User: The target is C-type lectin domain family 4 member M-like, from Amphibalanus amphitrite.

Target sequence: MDAGTSTDICACPAGFSRCAGRCLMKLPQDQLNFTEAQEACGSLGAHLAVPRSTAENQCALSMAVGVDTWLGVSDRAVEGVYAAEDGGDPILLSSPFWGTGEPSDATGEFDCVQIWSNAWDDTLCSFNISSICQIRNCLTPECV

Starting nanobody, numbered sequentially along the chain: EVQLVESGGGLVQAGGSLRLSCVASGITLSTYLTAWYRQPPGNERDWVATIYYDELHYADSVKGRFTVSRDNAKNTLYLQMNSLEPEDTATYYCWDKLHKIWGQGTLVTVSS

Predicted starting complex, target first:
Amino acid sequence: MDAGTSTDICACPAGFSRCAGRCLMKLPQDQLNFTEAQEACGSLGAHLAVPRSTAENQCALSMAVGVDTWLGVSDRAVEGVYAAEDGGDPILLSSPFWGTGEPSDATGEFDCVQIWSNAWDDTLCSFNISSICQIRNCLTPECV
Amino acid sequence: EVQLVESGGGLVQAGGSLRLSCVASGITLSTYLTAWYRQPPGNERDWVATIYYDELHYADSVKGRFTVSRDNAKNTLYLQMNSLEPEDTATYYCWDKLHKIWGQGTLVTVSS
């Protein structure tokens, strides 16, 4: 393999596992609020996970294993606009990844998104839960 | 019949206290997430307080004045409201996130 001809490396850094073309890690720390989780992922060159396909979402759900887990999605900056930490488009309210009846925050206080009960859920950013990190700029799914 | 029933509302002078109760029947209140919301007259429903497992969380407007608690043996969620202000006037609702059900509400009126 000619390492000098590609900038899209498929190998995941130590501690990260490949799934659906992304490098993901469930952080060993399981009691972080949203900001602490962002900082912890950032220290690893990553961001909180942002699933963008059914396959990517199944990866995140499988890693959460029924444990409440932060995703890199929030509407803290603009209420009702769910910005994503991957720098891509905001997550739509019509996304099929939302749990039934979610997002449910009529008051704007539940600004952060978690995996709960095997689906996406808006909740308080101050909760202390688990986190999944995703490597920035790993853009080549499975090198296929 | 599955329902949440709030009680304990009423008229109180500013600076006073009230204790609201929310009794669940037909279900057991979840230990996951139960919350109090309030709806001021003519306004949207606002979040007040949440119990999330063992964590207690409060809206900034009520922090230090209100205390949320749960008595599992009585299947009841409580909201102790102290140092009440006229802006606390609202219908107060309890909510159980696991079961996705709301109570019917109890009115609190705080006079100046």

Every structure and change in binding here is predicted rather than measured.

The first step pairs L33I in CDR1 with H57F in CDR2. Leu33 rests on the target's Phe127, while His57 lies against its Leu124, Ser126 and Phe127 and hydrogen-bonds to Ser126. What happens?

Reply: Computed binding goes up, making this the parent. Ile33 adds contact with the target's Phe110, and the binder's Tyr32 now touches its Asp121. Phe57 keeps the same neighbours without the hydrogen bond. Better nonpolar packing is a plausible reason, though neither mutation can be credited alone.

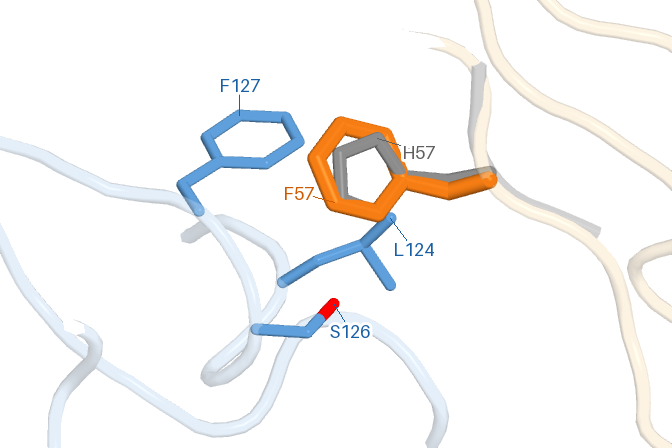
H57F beside the target's Leu124, Ser126 and Phe127, with the old side chain gray, the new one orange and target residues blue. In every panel, a dashed line is a polar contact in that particular model; the text goes by what most predictions agree on, which may be fewer bonds.

User: Ile33 now touches the target's Phe110 and Phe127. What about I33V?

Reply: Predicted binding is about the same, and the parent stays. Valine reaches both rings, so the extra carbon seems to matter little.

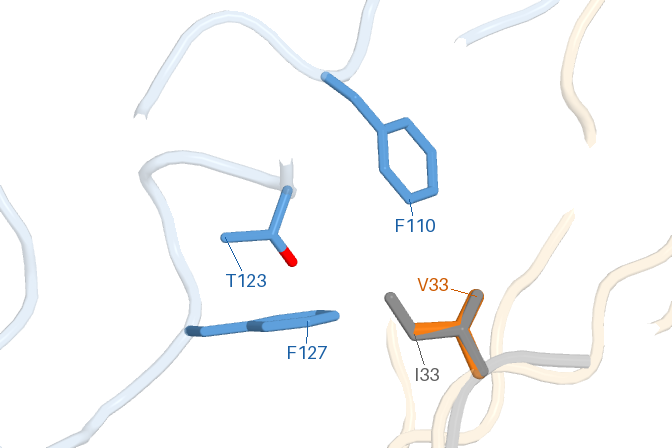
I33V with the target's Phe110, Thr123 and Phe127.

User: Tyr32, in CDR1, hydrogen-bonds to the target's Gln114 and Asp121 and leans on Trp116 and Asp121. How does Y32P fare?

Reply: It is expected to be a much weaker binder and is discarded. No reliable binding arrangement emerges. Proline lacks both the aromatic ring and the hydroxyl, which probably explains the loss.

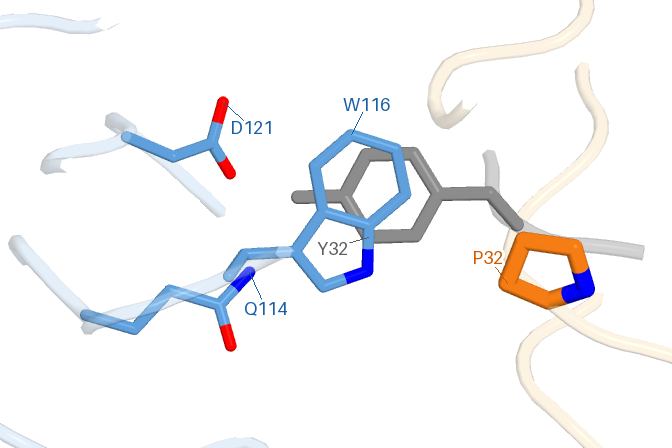
Y32P with the target's Gln114, Trp116 and Asp121.

User: Next is E55Q in CDR2, where Glu55 hydrogen-bonds to the target's Asn128.

Reply: Predicted binding is stronger, and Gln55 joins the parent. It nestles against Asn128 and bonds to both its side chain and backbone, while the binder's Ile33 gains contact with the target's Thr123. An amide can donate as well as accept hydrogen bonds, which likely suits this neutral partner.

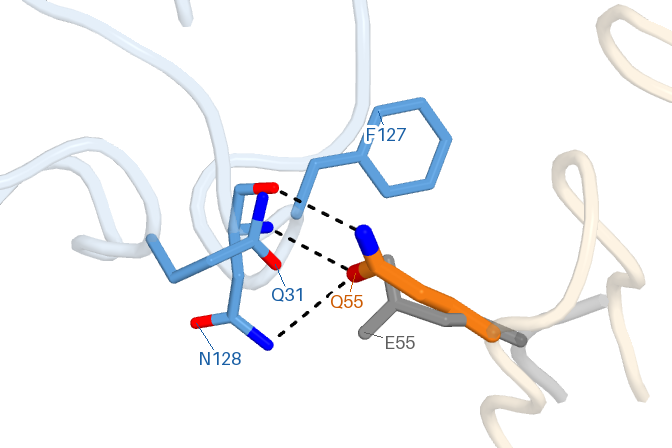
E55Q with the target's Gln31, Phe127 and Asn128.

User: Tyr52, also in CDR2, hydrogen-bonds to the target's Asp68 and lies against Phe127 and Ile129. What does Y52S do?

Reply: Computed binding goes down sharply, so Tyr52 stays. Serine touches only Phe127, and the target's Thr123 trades its contact with the binder's Ile33 for a hydrogen bond from Tyr32. Serine seems too short to span the nonpolar patch and reach Asp68.

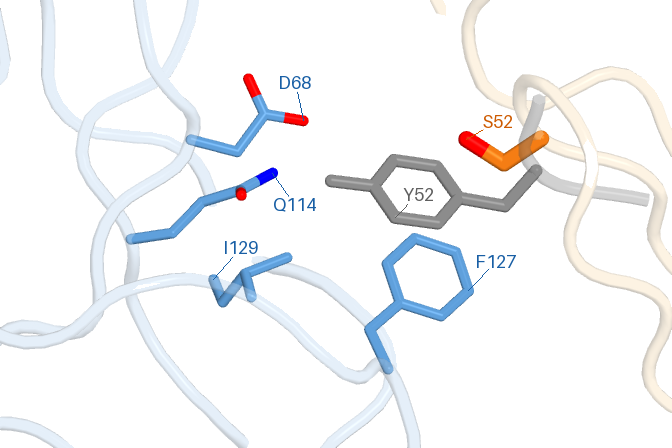
Y52S with the target's Asp68, Gln114, Phe127 and Ile129.

User: Take Y32A with I33L. Tyr32 engages the target's Gln114, Trp116 and Asp121, and Ile33 its Thr123 and Phe127.

Reply: Predicted binding is far weaker, and neither is kept. The complex cannot be modelled with confidence. Since the starting design accommodates Leu33, losing the tyrosine is the likelier cause.

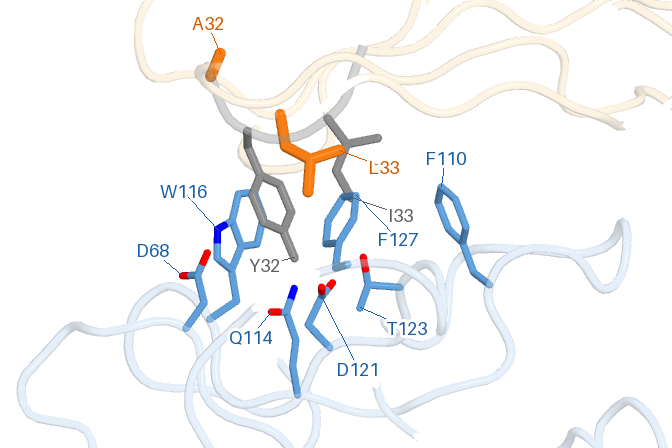
Y32A and I33L with target residues including Gln114, Trp116, Asp121 and Phe127.

User: What about Y52K and Y53H in CDR2? Both tyrosines hydrogen-bond to the target's Asp68; Tyr52 also touches its Phe127 and Ile129, and Tyr53 bonds to its Trp116.

Reply: This variant is expected to be a far weaker binder and is dropped. Its placement is uncertain. Lysine could in principle pair with Asp68, but it lacks a ring to cover the nonpolar patch, and histidine has less reach than tyrosine. Either could be responsible.

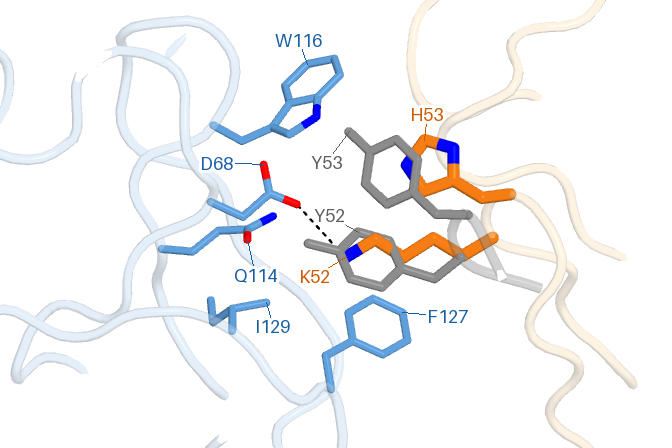
Y52K and Y53H with the target's Asp68, Gln114, Trp116, Phe127 and Ile129.

User: Thr31, in CDR1, has no lasting contact with the target. Does T31P matter?

Reply: Computed binding goes down, so Thr31 remains. Proline makes no steady contact either, but the binder's Tyr32 stops packing against the target's Asp121, Ile33 leaves Thr123, and Tyr53 loses its bond to Asp68. A stiffer backbone may shift these nearby residues.

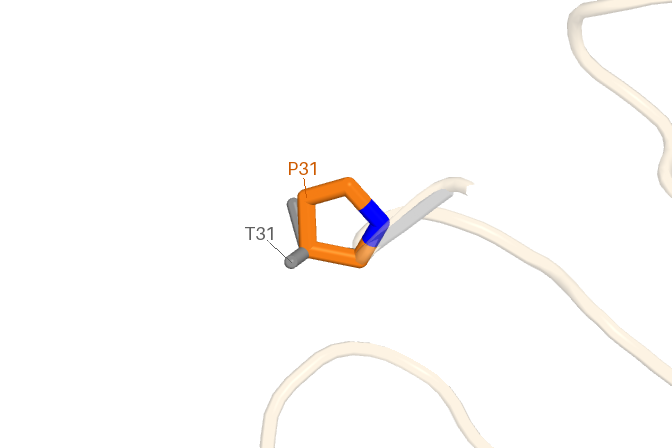
T31P, with no target residue close enough to be drawn.

User: Now Y32V and I33K, replacing the tyrosine at the target's Gln114, Trp116 and Asp121 and the isoleucine at its Thr123 and Phe127.

Reply: Predicted binding is much weaker, leaving the parent unchanged. No trustworthy pose appears. Valine cannot supply tyrosine's hydrogen bonds, and lysine brings charge to a largely nonpolar spot, so both may contribute.

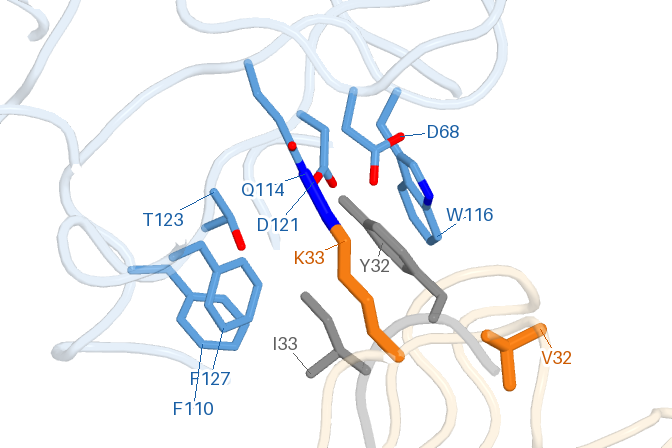
Y32V and I33K with target residues including Gln114, Trp116, Thr123 and Phe127.

User: And I33L with W95I? Ile33 touches the target's Thr123 and Phe127, while Trp95, in CDR3, rests on its Phe110.

Reply: Computed binding goes down steeply, and the pair is set aside. The binder finds no dependable position. Losing tryptophan's broad ring against Phe110 is the likelier cause, although W95I is not tried alone.

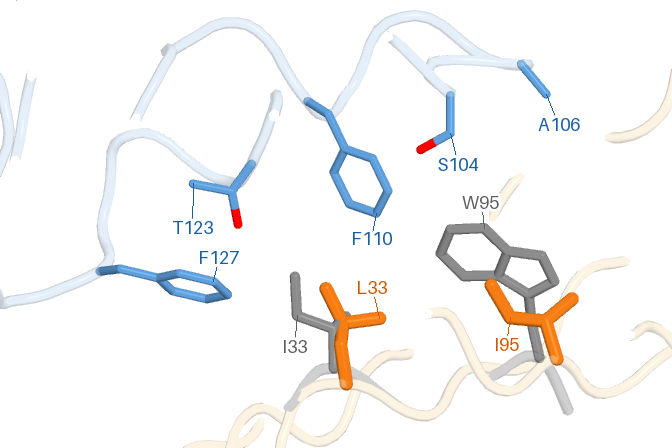
I33L and W95I with target residues including Phe110, Thr123 and Phe127.

User: Phe57 lies against the target's Leu124, Ser126 and Phe127. What comes of adding a hydroxyl with F57Y?

Reply: The variant is expected to be a weaker binder, so Phe57 stays. Tyrosine keeps that packing and adds hydrogen bonds to the backbone of the target's Ser126 and Asn128. The contacts do not explain the decline, though the new bonds may not repay the cost of stripping water from the hydroxyl.

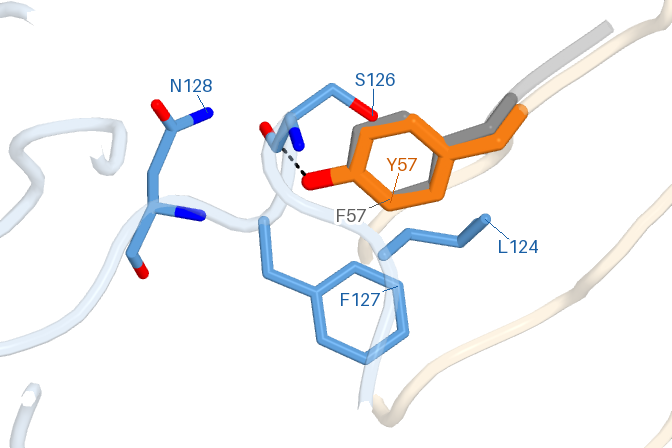
F57Y with the target's Leu124, Ser126, Phe127 and Asn128.

User: How does Y32R fare, given Tyr32's bonds to the target's Gln114 and Asp121 and its packing on Trp116?

Reply: Predicted binding is far weaker, and Tyr32 is retained. Arginine makes no steady contact, even with the acidic Asp121. The binder's Ile33 and Lys97 now touch Trp116, but Ile33 loses the target's Thr123, and Tyr53 its bonds to Asp68 and Trp116. Positive charge apparently cannot replace the ring's fit.

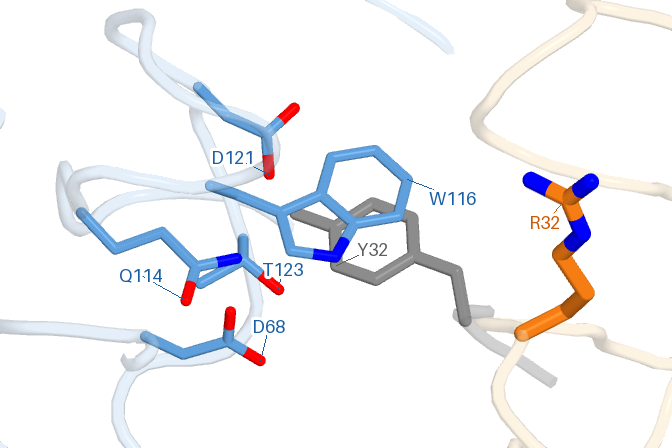
Y32R with the target's Asp68, Gln114, Trp116, Asp121 and Thr123.

User: What about I33P, where isoleucine touches the target's Thr123 and Phe127?

Reply: Computed binding goes down a long way, and Ile33 stays. The model offers no convincing complex. Since valine is tolerated, proline's constraint on the backbone is a likelier cause than its smaller size.

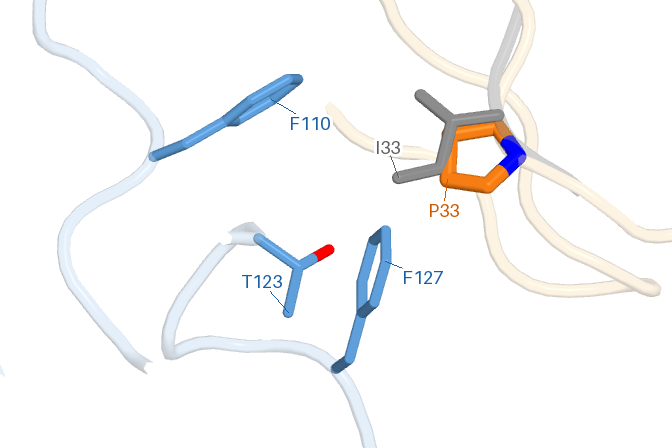
I33P with the target's Phe110, Thr123 and Phe127.

User: Next come T34L in CDR1 and L98E in CDR3. Thr34 has no steady target contact, and Leu98 rests on the target's Trp116.

Reply: Predicted binding is much stronger, and both enter the parent. Leu34 still makes no steady contact, and Glu98 remains against Trp116. The binder's Lys97 gains packing on the target's Asp122, while Tyr53 gains packing on Asp68 but loses its bond to Trp116. These shifts do not clearly explain so large a gain. Leu34 might steady the fold, or Glu98 help position CDR3, but their effects cannot be separated.

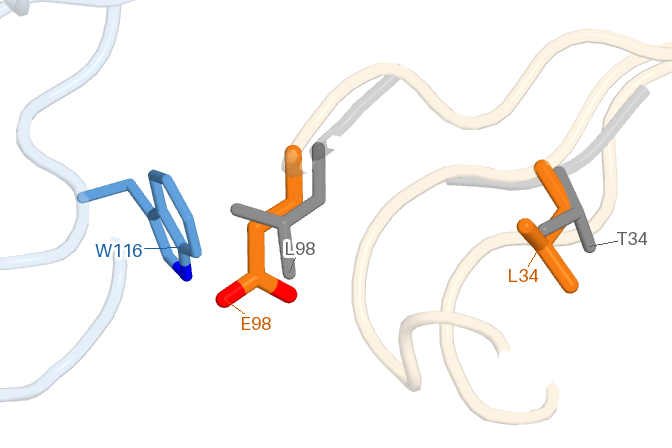
T34L and L98E with the target's Trp116.

User: Consider Y32K with F57M. Tyr32 meets the target's Gln114, Trp116 and Asp121, and Phe57 its Leu124, Ser126 and Phe127.

Reply: This is expected to be a much weaker binder and is not kept. Its pose is unresolved. Flexible chains replace rings at both sites, and the other substitutions at position 32 suggest that Y32K could be enough.

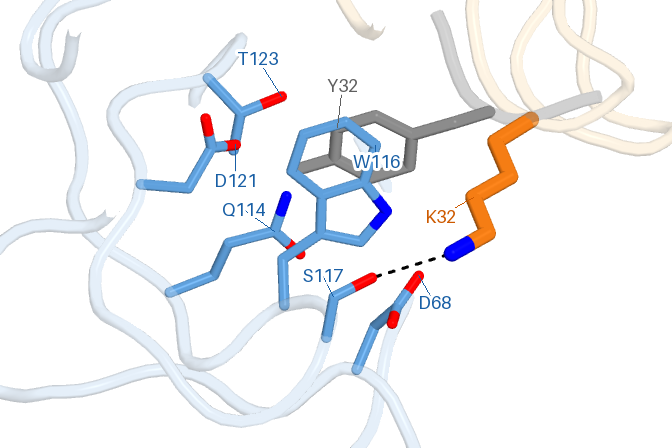
Y32K with target residues including Gln114, Trp116 and Asp121.

User: What about Y32L with K97R? Tyr32 has those same partners. Lys97, in CDR3, forms salt bridges with the target's Glu102, Asp121 and Asp122, hydrogen-bonds to Ser104 and the Asp122 backbone, and packs against Phe110 and Asp122.

Reply: Computed binding goes down heavily, so the parent stands. No arrangement is predicted with confidence. Arginine preserves the charge but may fit this acidic cluster poorly; losing Tyr32 could equally account for the result.

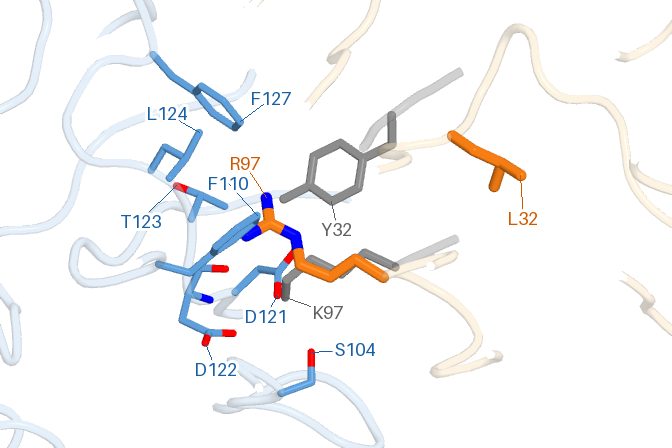
Y32L and K97R, laid onto the earlier design's pose, with target residues including Phe110, Asp121 and Asp122.

User: Which design comes out best, and what does this target want?

Reply: The best carries L33I, T34L, E55Q, H57F and L98E. Its predicted binding is far stronger than the starting design's, and its interface is modelled with confidence.

Final sequence: EVQLVESGGGLVQAGGSLRLSCVASGITLSTYILAWYRQPPGNERDWVATIYYDQLFYADSVKGRFTVSRDNAKNTLYLQMNSLEPEDTATYYCWDKEHKIWGQGTLVTVSS

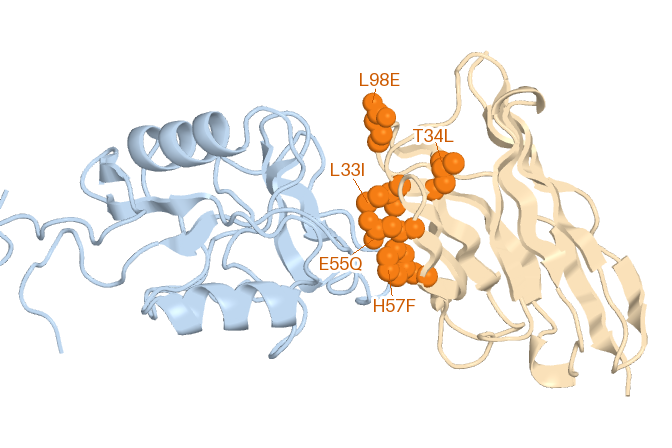
The final complex, with the target pale blue, the binder pale orange and side chains that differ from the start as orange spheres.

The predictions favor tyrosine at binder position 32, against the target's Gln114, Trp116 and Asp121, and at 52, bridging its Asp68 and the Phe127 and Ile129 patch. Around the target's Phe110, Leu124 and Phe127, they favor nonpolar packing from isoleucine or valine at 33, phenylalanine at 57 and, less certainly, tryptophan at 95. A neutral amide at 55 suits the target's Asn128, and Leu34 and Glu98 are favored as a pair. The binder's Tyr53 and Lys97 meet acidic target residues and look worth keeping, though neither is changed alone.

The predictions argue against replacing Tyr32, shortening Tyr52, adding a hydroxyl to Phe57 or placing proline at binder positions 31 to 33.